Client: Which surface of the target, the globin from Isoparorchis hypselobagri, does this minibinder cover?

The target sequence: VLTKDEFDSLLHELDPKIDTEEHRMELGLGAYTELFAAHPEYIKKFSRLQEATPANVMAQDGAKYYAKTLINDLVELLKASTDEATLNTAIARTATKDHKPRNVSGAEFQTGEPIFIKYFSHVLTTPANQAFMEKLLTKIFTGVAGQL

The starting binder, 70 residues long: SSSHAAIRAIIAIVRRRFARGRITLEDLERIKPLVERRFAGAEDSPPYRKAIFTMRSMIEELEERQRRRQ

Predicted structure:
Amino acid sequence: VLTKDEFDSLLHELDPKIDTEEHRMELGLGAYTELFAAHPEYIKKFSRLQEATPANVMAQDGAKYYAKTLINDLVELLKASTDEATLNTAIARTATKDHKPRNVSGAEFQTGEPIFIKYFSHVLTTPANQAFMEKLLTKIFTGVAGQL
Amino acid sequence: SSSHAAIRAIIAIVRRRFARGRITLEDLERIKPLVERRFAGAEDSPPYRKAIFTMRSMIEELEERQRRRQ
């Protein structure tokens, strides 16, 4: 979990990137860009992207949906990040809520984890905030993987 | 930012032309370096990386189509 000071520092830098639905969508599309650049074969494993190609995926309504969902879930997890029990409850809820849209195996989920951790950490420019984000995301992804 | 809006506008135009069959490999090989040079300093930004991913993907698709004809 994050301390209150770590959370405040992280949120202060992150807020301009998550303060509107459009900003959340763009941040999430960046994450999926990194995933699909490394693993273009994963595109069709997402139920809303069955007909997408690497050339068109970022313009698809399905990709926009997954991007917004990813960031909305991240923001809720950030809000829970300063209390261990609250965070664990939010992780379990997020894992359950997202179960339906995934056709991705646990092994495939694990290959995407370092890609997302790198992306979200480097969206921040402050080294301390990068470390706070990495710590939080490592705990989140470990917890989600345990629910799968 | 206005730089992110410009990147998004450019890629939207190129992608639409690609979908209509009006973009060649030569066009993309000319356009991609221009985008890279114009937005130098923003290479780590998500909108830029999304644009480059999309252009690279169009190039790869056209190269695959060319290979199938041979």
């Amino acid at each position: 979990v994050l301390t209150k000071d770590e959370f405040d520092s992280l949120l202060h830098e992150l807020d301009p990137k998550i303060d509107t639905e459009e900003h959340r969508m763009e941040l999430g599309l960046g994450a999926y860009t990194e995933l699909f650049a490394a693993h273009p074969e994963y595109i069709k494993k997402f139920s809303r992207l069955q007909e997408a190609t690497p050339a068109n995926v970022m313009a698809q309504d399905g990709a926009k949906y997954y991007a917004k969902t990813l960031i909305n879930d991240l923001v809720e997890l950030l809000k829970a990040s300063t209390d261990e029990a609250t965070l664990n409850t939010a992780i379990a809820r997020t894992a359950t809520k997202d179960h339906k849209p995934r056709n991705v195996s646990g092994a495939e989920f694990q290959t995407g984890e370092p890609i997302f951790i790198k992306y979200f950490s480097h969206v921040l420019t402050t080294p301390a905030n990068q470390a706070f984000m990495e710590k939080l995301l490592t705990k989140i992804f470990t917890g989600v993987a345990g629910q799968l | 930012s206005s730089s992110h809006a410009a990147i998004r506008a450019i890629i939207a135009i190129v992608r639409r032309r690609f979908a209509r069959g009006r973009i060649t490999l030569e066009d993309l090989e000319r356009i991609k370096p221009l985008v890279e040079r114009r937005f130098a300093g923003a290479e780590d930004s998500p909108p830029y990386r999304k644009a480059i991913f999309t252009m690279r993907s169009m190039i790869e698709e056209l190269e695959e189509r060319q290979r199938r004809r041979q």

Consultant: It covers a mostly helical patch that includes target Thr33 to Ala37, the loop from Thr53 to Ala55, and Val57 to Ala59. Binder helix 3 makes most of the contacts, with helix 1 alongside. All structures here are computed models, and the outcomes are predictions drawn from them rather than measurements.

Client: The first step changes binder proline 46 to isoleucine. The proline, in helix 3, rests against target Tyr119. Would you expect this to help the binder engage the target?

Consultant: Yes, it is predicted to help, and this design becomes the running best. Ile46 lies against target Glu26, Leu27 and Gly30 instead. Glycine has no side chain, so a branched hydrophobic group may fill the space it leaves on the helix surface.

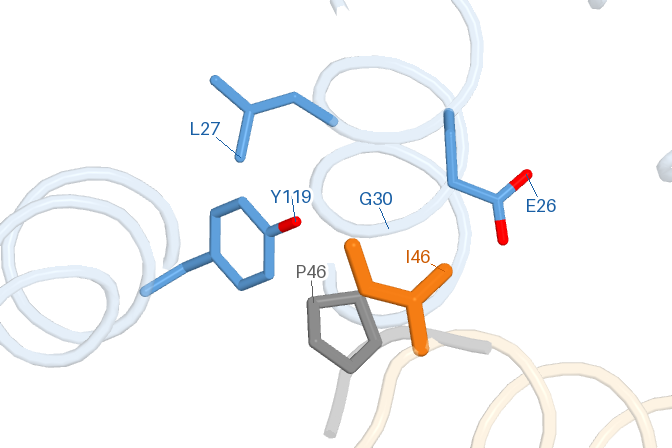
Proline 46 to isoleucine, with the old side chain gray, the new one orange, and target Glu26, Leu27, Gly30 and Tyr119 blue. Only one of the repeated predictions is pictured each time, with dashes for its possible hydrogen bonds; the text goes by what most predictions agree on, which may be fewer bonds.

Client: Binder His4, in helix 1, has no lasting contact with the target. True or false: changing histidine 4 to glutamate gives weaker predicted binding than the running best.

Consultant: False; predicted binding is roughly equal, so His4 stays. The glutamate finds no partner on the target either, which probably explains why its charge matters little.

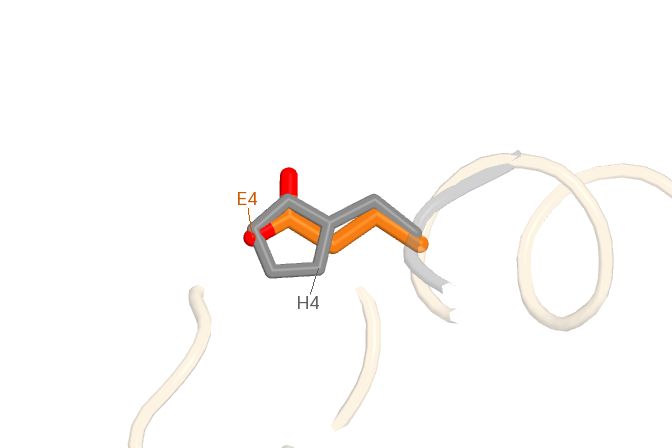
Histidine 4 to glutamate, with no target residue near enough to draw.

Client: Binder Leu62, in helix 3, also lacks a regular target contact. Is the design expected to bind worse after changing leucine 62 to alanine?

Consultant: Yes, far worse by the prediction, and the edit is dropped. Ala62 gains no contact, while binder Phe18 loses its packing against target Ala55. The leucine may brace the binder's helices and so position the residues that do meet the target.

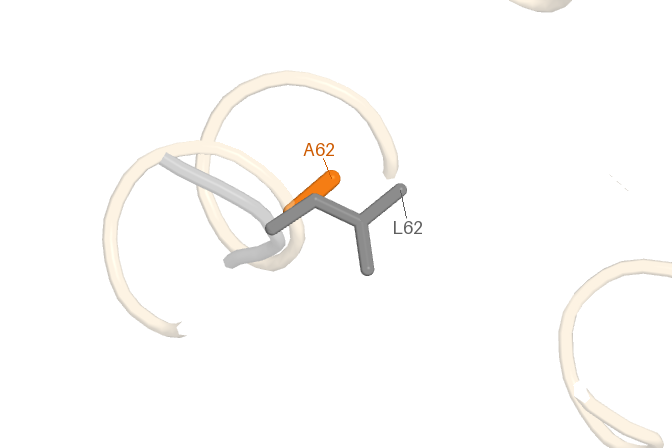
Leucine 62 to alanine, with no target residue close by.

Client: Consider binder lysine 50 to isoleucine, in helix 3. In the running best, the lysine forms a salt bridge with target Glu26 and leans on target Met58. Does the edit raise, lower or preserve predicted binding?

Consultant: It raises predicted binding, and Ile50 joins Ile46 in the running best. The salt bridge goes, but the contact with target Met58 remains. A nonpolar side chain probably suits that methionine better, since partly burying a charge can cost more than a salt bridge repays.

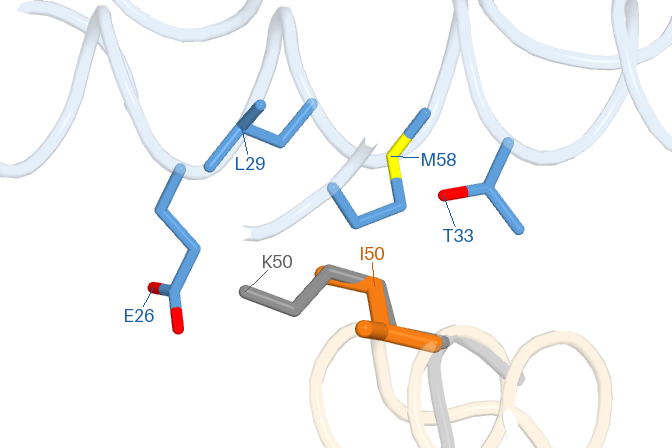
Lysine 50 to isoleucine, beside target Glu26, Leu29, Thr33 and Met58.

Client: The binder has its own Met58, in helix 3, which only grazes target Ala55. Is it true, as my colleague thinks, that changing methionine 58 to glutamine gives poorer predicted binding?

Consultant: Yes, predicted binding is far poorer, so the methionine stays. Gln58 settles against target Ala55, binder Ile50 picks up target Leu29, and binder Ile46 loses target Gly30. A polar amide may be unwelcome in a space suited to methionine, even though it meets the target more closely.

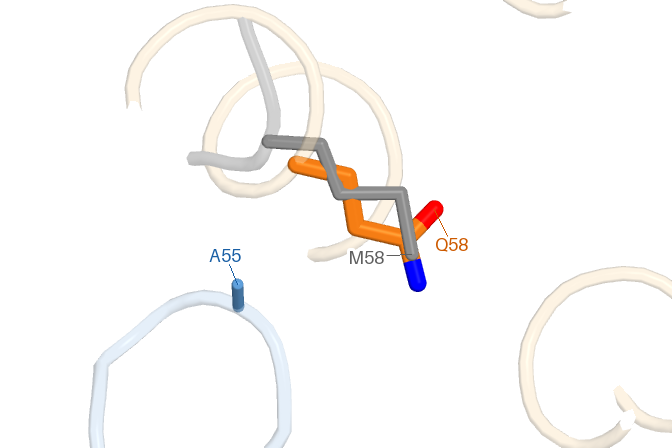
Binder methionine 58 to glutamine, beside target Ala55.

Client: Binder Asp44 sits in a loop, with no consistent target contact. Any predicted binding benefit from aspartate 44 to asparagine?

Consultant: No benefit and no harm are predicted, and Asp44 stays. Asn44 does not engage the target either, so the negative charge appears dispensable.

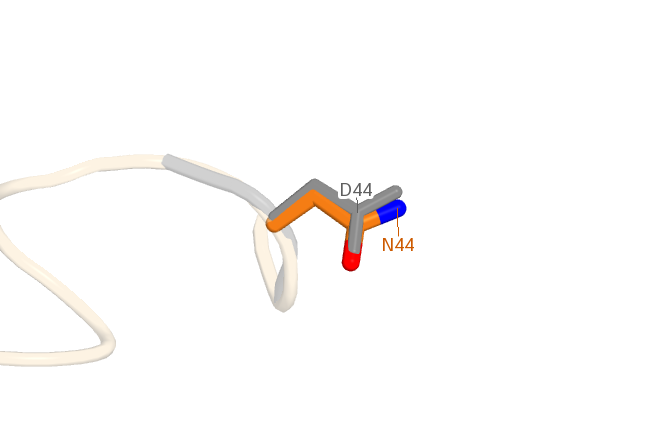
Aspartate 44 to asparagine, with no target residue in range.

Client: Binder Phe18, in helix 1, lies against target Ala55. Would you expect phenylalanine 18 to leucine to help engagement?

Consultant: No, it is predicted to hinder engagement greatly, and Phe18 is kept. Leu18 hardly reaches target Ala55. Both side chains are hydrophobic, so the ring's length and broad face are probably needed to cover that small residue.

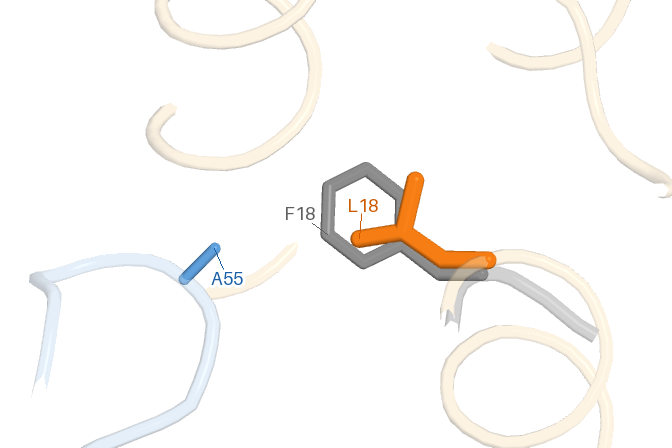
Phenylalanine 18 to leucine, beside target Ala55.

Client: Binder Ser57, in helix 3, sits against target Pro54 and Ala55. True or false: the serine 57 to alanine variant is predicted to bind less tightly than the running best.

Consultant: False; computed binding is about equal, and Ser57 stays. Ala57 meets the same target residues, suggesting that a small side chain suffices and the hydroxyl adds little.

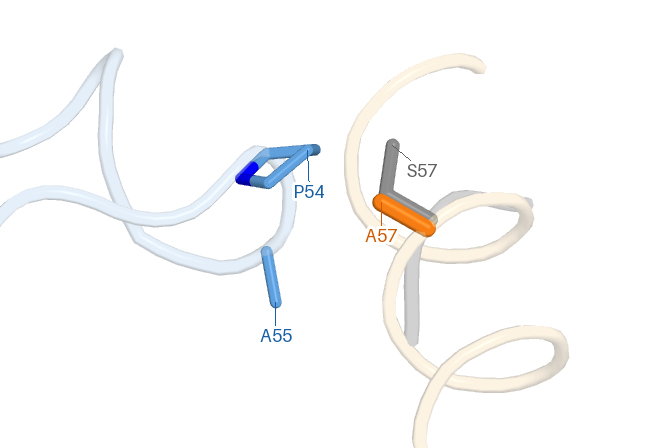
Serine 57 to alanine, beside target Pro54 and Ala55.

Client: Back to binder Met58 and its glancing contact with target Ala55. Is the design predicted to be a worse binder after methionine 58 to tyrosine?

Consultant: Yes, it is predicted to bind far worse, and the edit is dropped. The model yields no reliable placement on the target, so I cannot describe new contacts. The bulky ring may not fit, but that is conjecture.

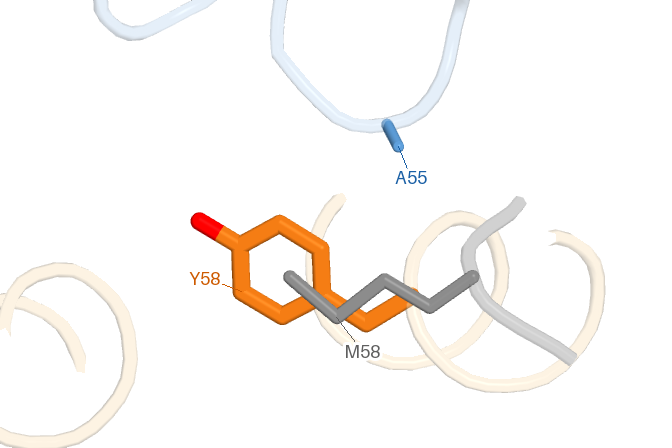
Binder methionine 58 to tyrosine, shown with target Ala55.

Client: Consider binder glutamate 61 to lysine, in helix 3. The glutamate just brushes target Thr53 and Ala55. Does this raise, lower or preserve predicted binding?

Consultant: It lowers predicted binding, so Glu61 stays. Lys61 makes no stable contact with the target. Losing such faint contacts explains little; reversing the charge might upset the electrostatics of an already arginine-rich binder.

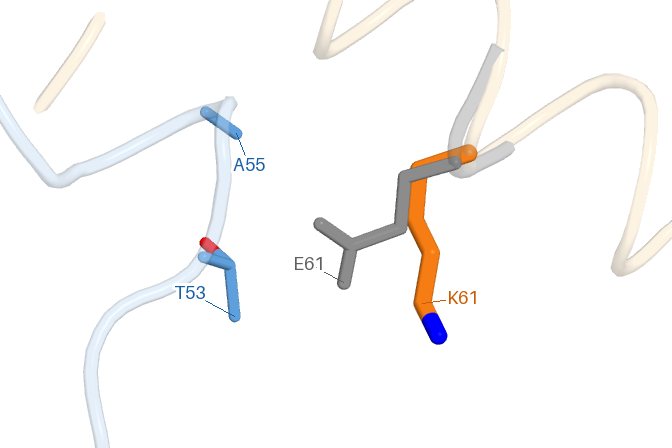
Glutamate 61 to lysine, near target Thr53 and Ala55.

Client: Binder Ala6, in helix 1, has no regular partner on the target. My colleague expects poorer binding from alanine 6 to glutamate. What is your opinion?

Consultant: Predicted binding is comparable, and Ala6 stays. Glu6 also remains clear of the target, so this position, like position 4, seems to tolerate an added charge.

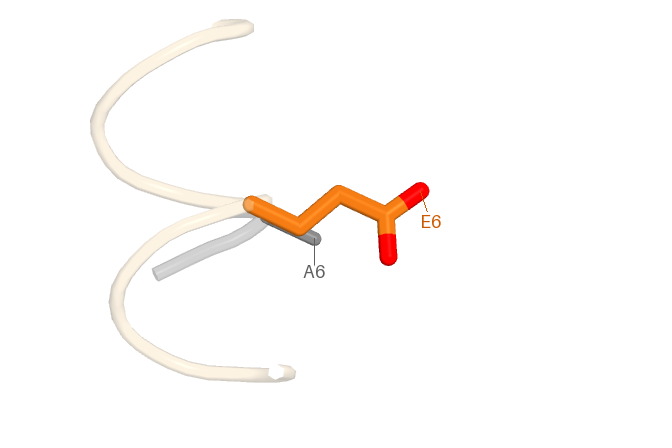
Alanine 6 to glutamate, with no target residue near enough to show.

Client: Binder Ile50 rests on target Met58. Any predicted benefit from isoleucine 50 to methionine?

Consultant: Neither benefit nor harm is predicted, so Ile50 remains. Met50 keeps the contact with target Met58 and also reaches target Leu29 and Thr33. Hydrophobic character seems to matter more here than touching additional residues.

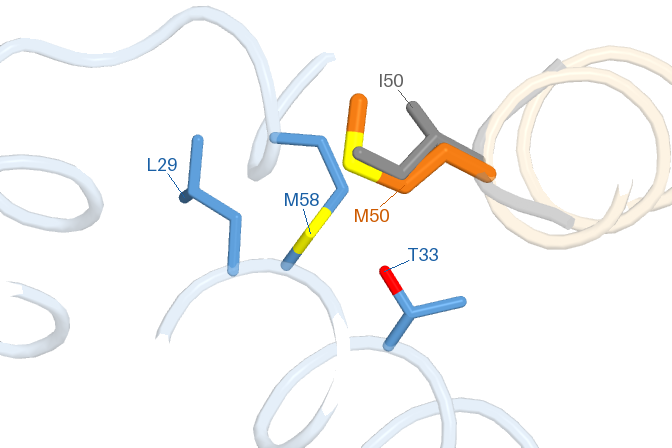
Isoleucine 50 to methionine, beside target Leu29, Thr33 and Met58.

Client: At that same contact with target Met58, would you expect binder isoleucine 50 to arginine to help engagement?

Consultant: No, it is predicted to hinder it severely, and Ile50 is kept. Arg50 still touches target Met58 and forms a salt bridge with target Glu26, as lysine does. Both charged residues fare worse than isoleucine while methionine matches it, which suggests that the site prefers a nonpolar side chain.

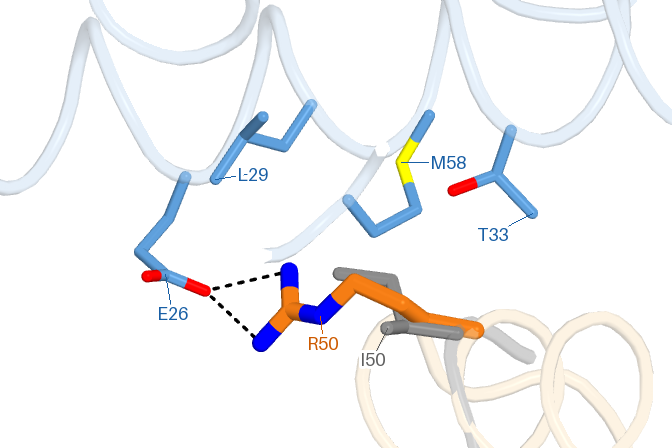
Isoleucine 50 to arginine, beside target Glu26, Leu29, Thr33 and Met58.

Client: Binder Phe53, in helix 3, nestles among target Thr33, Phe36, Ala37, Pro54, Val57 and Met58. True or false: phenylalanine 53 to leucine weakens predicted binding.

Consultant: True, predicted binding is far weaker, so Phe53 stays. Leu53 retains only target Thr33 and Ala37. Elsewhere, binder Ile46 trades target Gly30 for Tyr119, binder Ile50 trades target Met58 for Leu29 and Gly30, and binder Arg15 loses target Ala59. Leucine probably underfills this largely hydrophobic pocket, letting the binder shift.

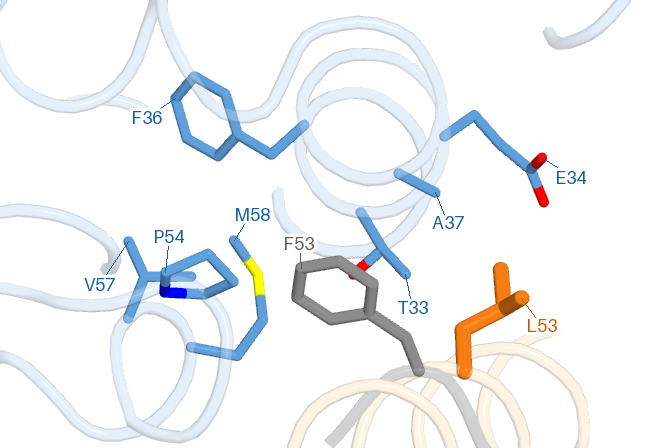
Phenylalanine 53 to leucine, among target Thr33, Glu34, Phe36, Ala37, Pro54, Val57 and Met58.

Client: Binder Pro47, early in helix 3, lightly touches target Glu26. Is the design expected to bind worse after proline 47 to tyrosine?

Consultant: Yes, it is predicted to bind far worse, and Pro47 stays. Tyr47 presses against target Glu26 and hydrogen-bonds to it, but binder Arg8 loses its salt bridge to that glutamate. Binder Ile46 also loses target Leu27 and Gly30, while binder Ile50 gains target Leu29. The large ring seems to displace more than it contributes, and the proline may also help shape the start of the helix.

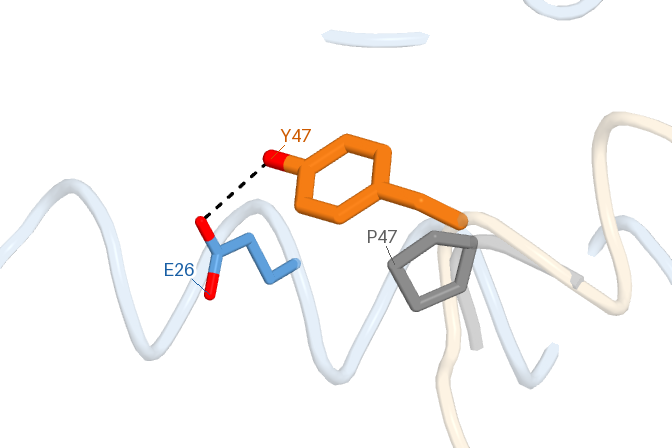
Proline 47 to tyrosine, beside target Glu26.

Client: Consider binder methionine 58 to leucine, where the methionine skims target Ala55. Does it raise, lower or preserve predicted binding?

Consultant: It lowers predicted binding sharply, so the methionine remains. Leu58 sits against target Ala55, but binder Phe18 loses its own contact there. Polar, aromatic and branched replacements all do badly, so polarity alone cannot be the reason. Methionine's slim, flexible shape may be what fits.

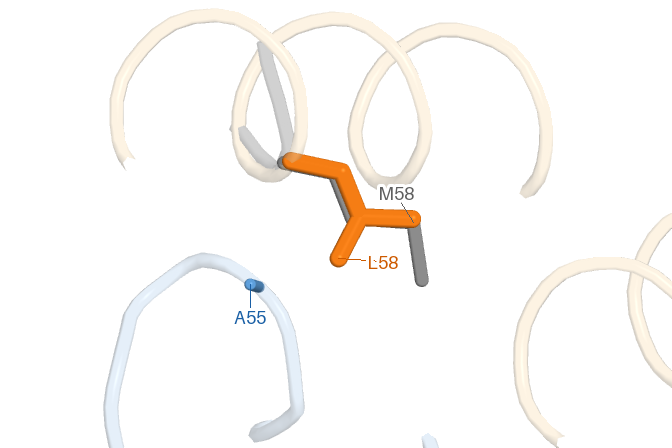
Binder methionine 58 to leucine, beside target Ala55.

Client: Binder Arg15, in helix 1, leans on target Ala59. Is it true, as my colleague thinks, that arginine 15 to serine gives poorer predicted binding?

Consultant: No, predicted binding is comparable, and Arg15 stays. Ser15 has no lasting target contact. Binder Pro47, Ile50 and Met58 gain packing against target Glu26, Leu29 and Ala55 respectively, while binder Ile46 loses target Gly30 and binder Phe53 loses target Val57. These shifts may offset one another, or the arginine's contact may simply be worth little.

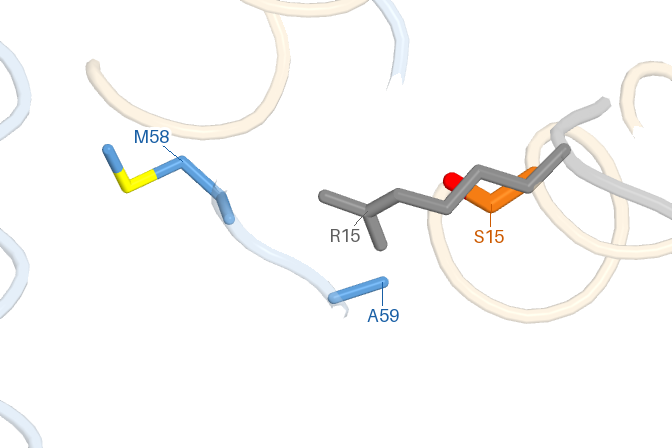
Arginine 15 to serine, near target Met58 and Ala59.

Client: Which design comes out best overall?

Consultant: The one carrying proline 46 to isoleucine and lysine 50 to isoleucine. It is predicted to bind far better than the starting design, and its interface is modelled with confidence.

Its sequence: SSSHAAIRAIIAIVRRRFARGRITLEDLERIKPLVERRFAGAEDSIPYRIAIFTMRSMIEELEERQRRRQ

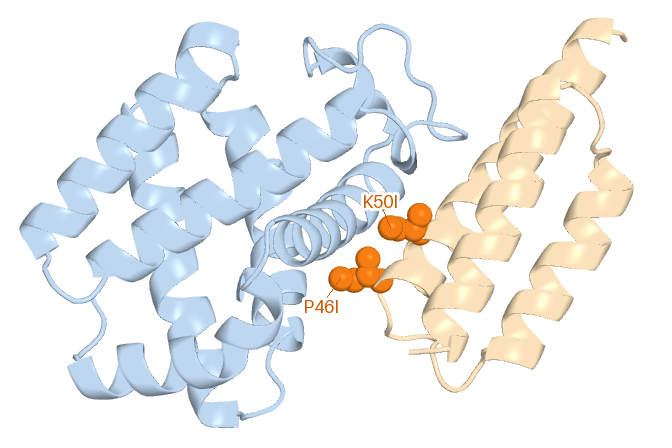
The whole final complex, with the target pale blue, the binder pale orange, and the edited side chains Ile46 and Ile50 as orange spheres.

Client: What does this target want from a binder?

Consultant: The predictions favor a hydrophobic face on binder helix 3. At its center, Phe53 fills the pocket around target Phe36, Pro54 and Met58. Binder Ile46 covers target Leu27 and Gly30, isoleucine or methionine at binder position 50 meets target Met58, and a small residue at binder position 57 lies against the target loop. From helix 1, the Phe18 ring covers target Ala55. Binder Arg8 and Arg49 form salt bridges with target Glu26 and Glu34 respectively, though no edit tests them directly.

The predictions also favor keeping binder Pro47, Met58, Glu61 and Leu62, although they touch the target little or not at all. They argue against shrinking either phenylalanine to leucine, and against a positive charge at binder position 50, even for a salt bridge. Binder positions 4, 6, 15 and 44 tolerate the edits tried, with no predicted gain.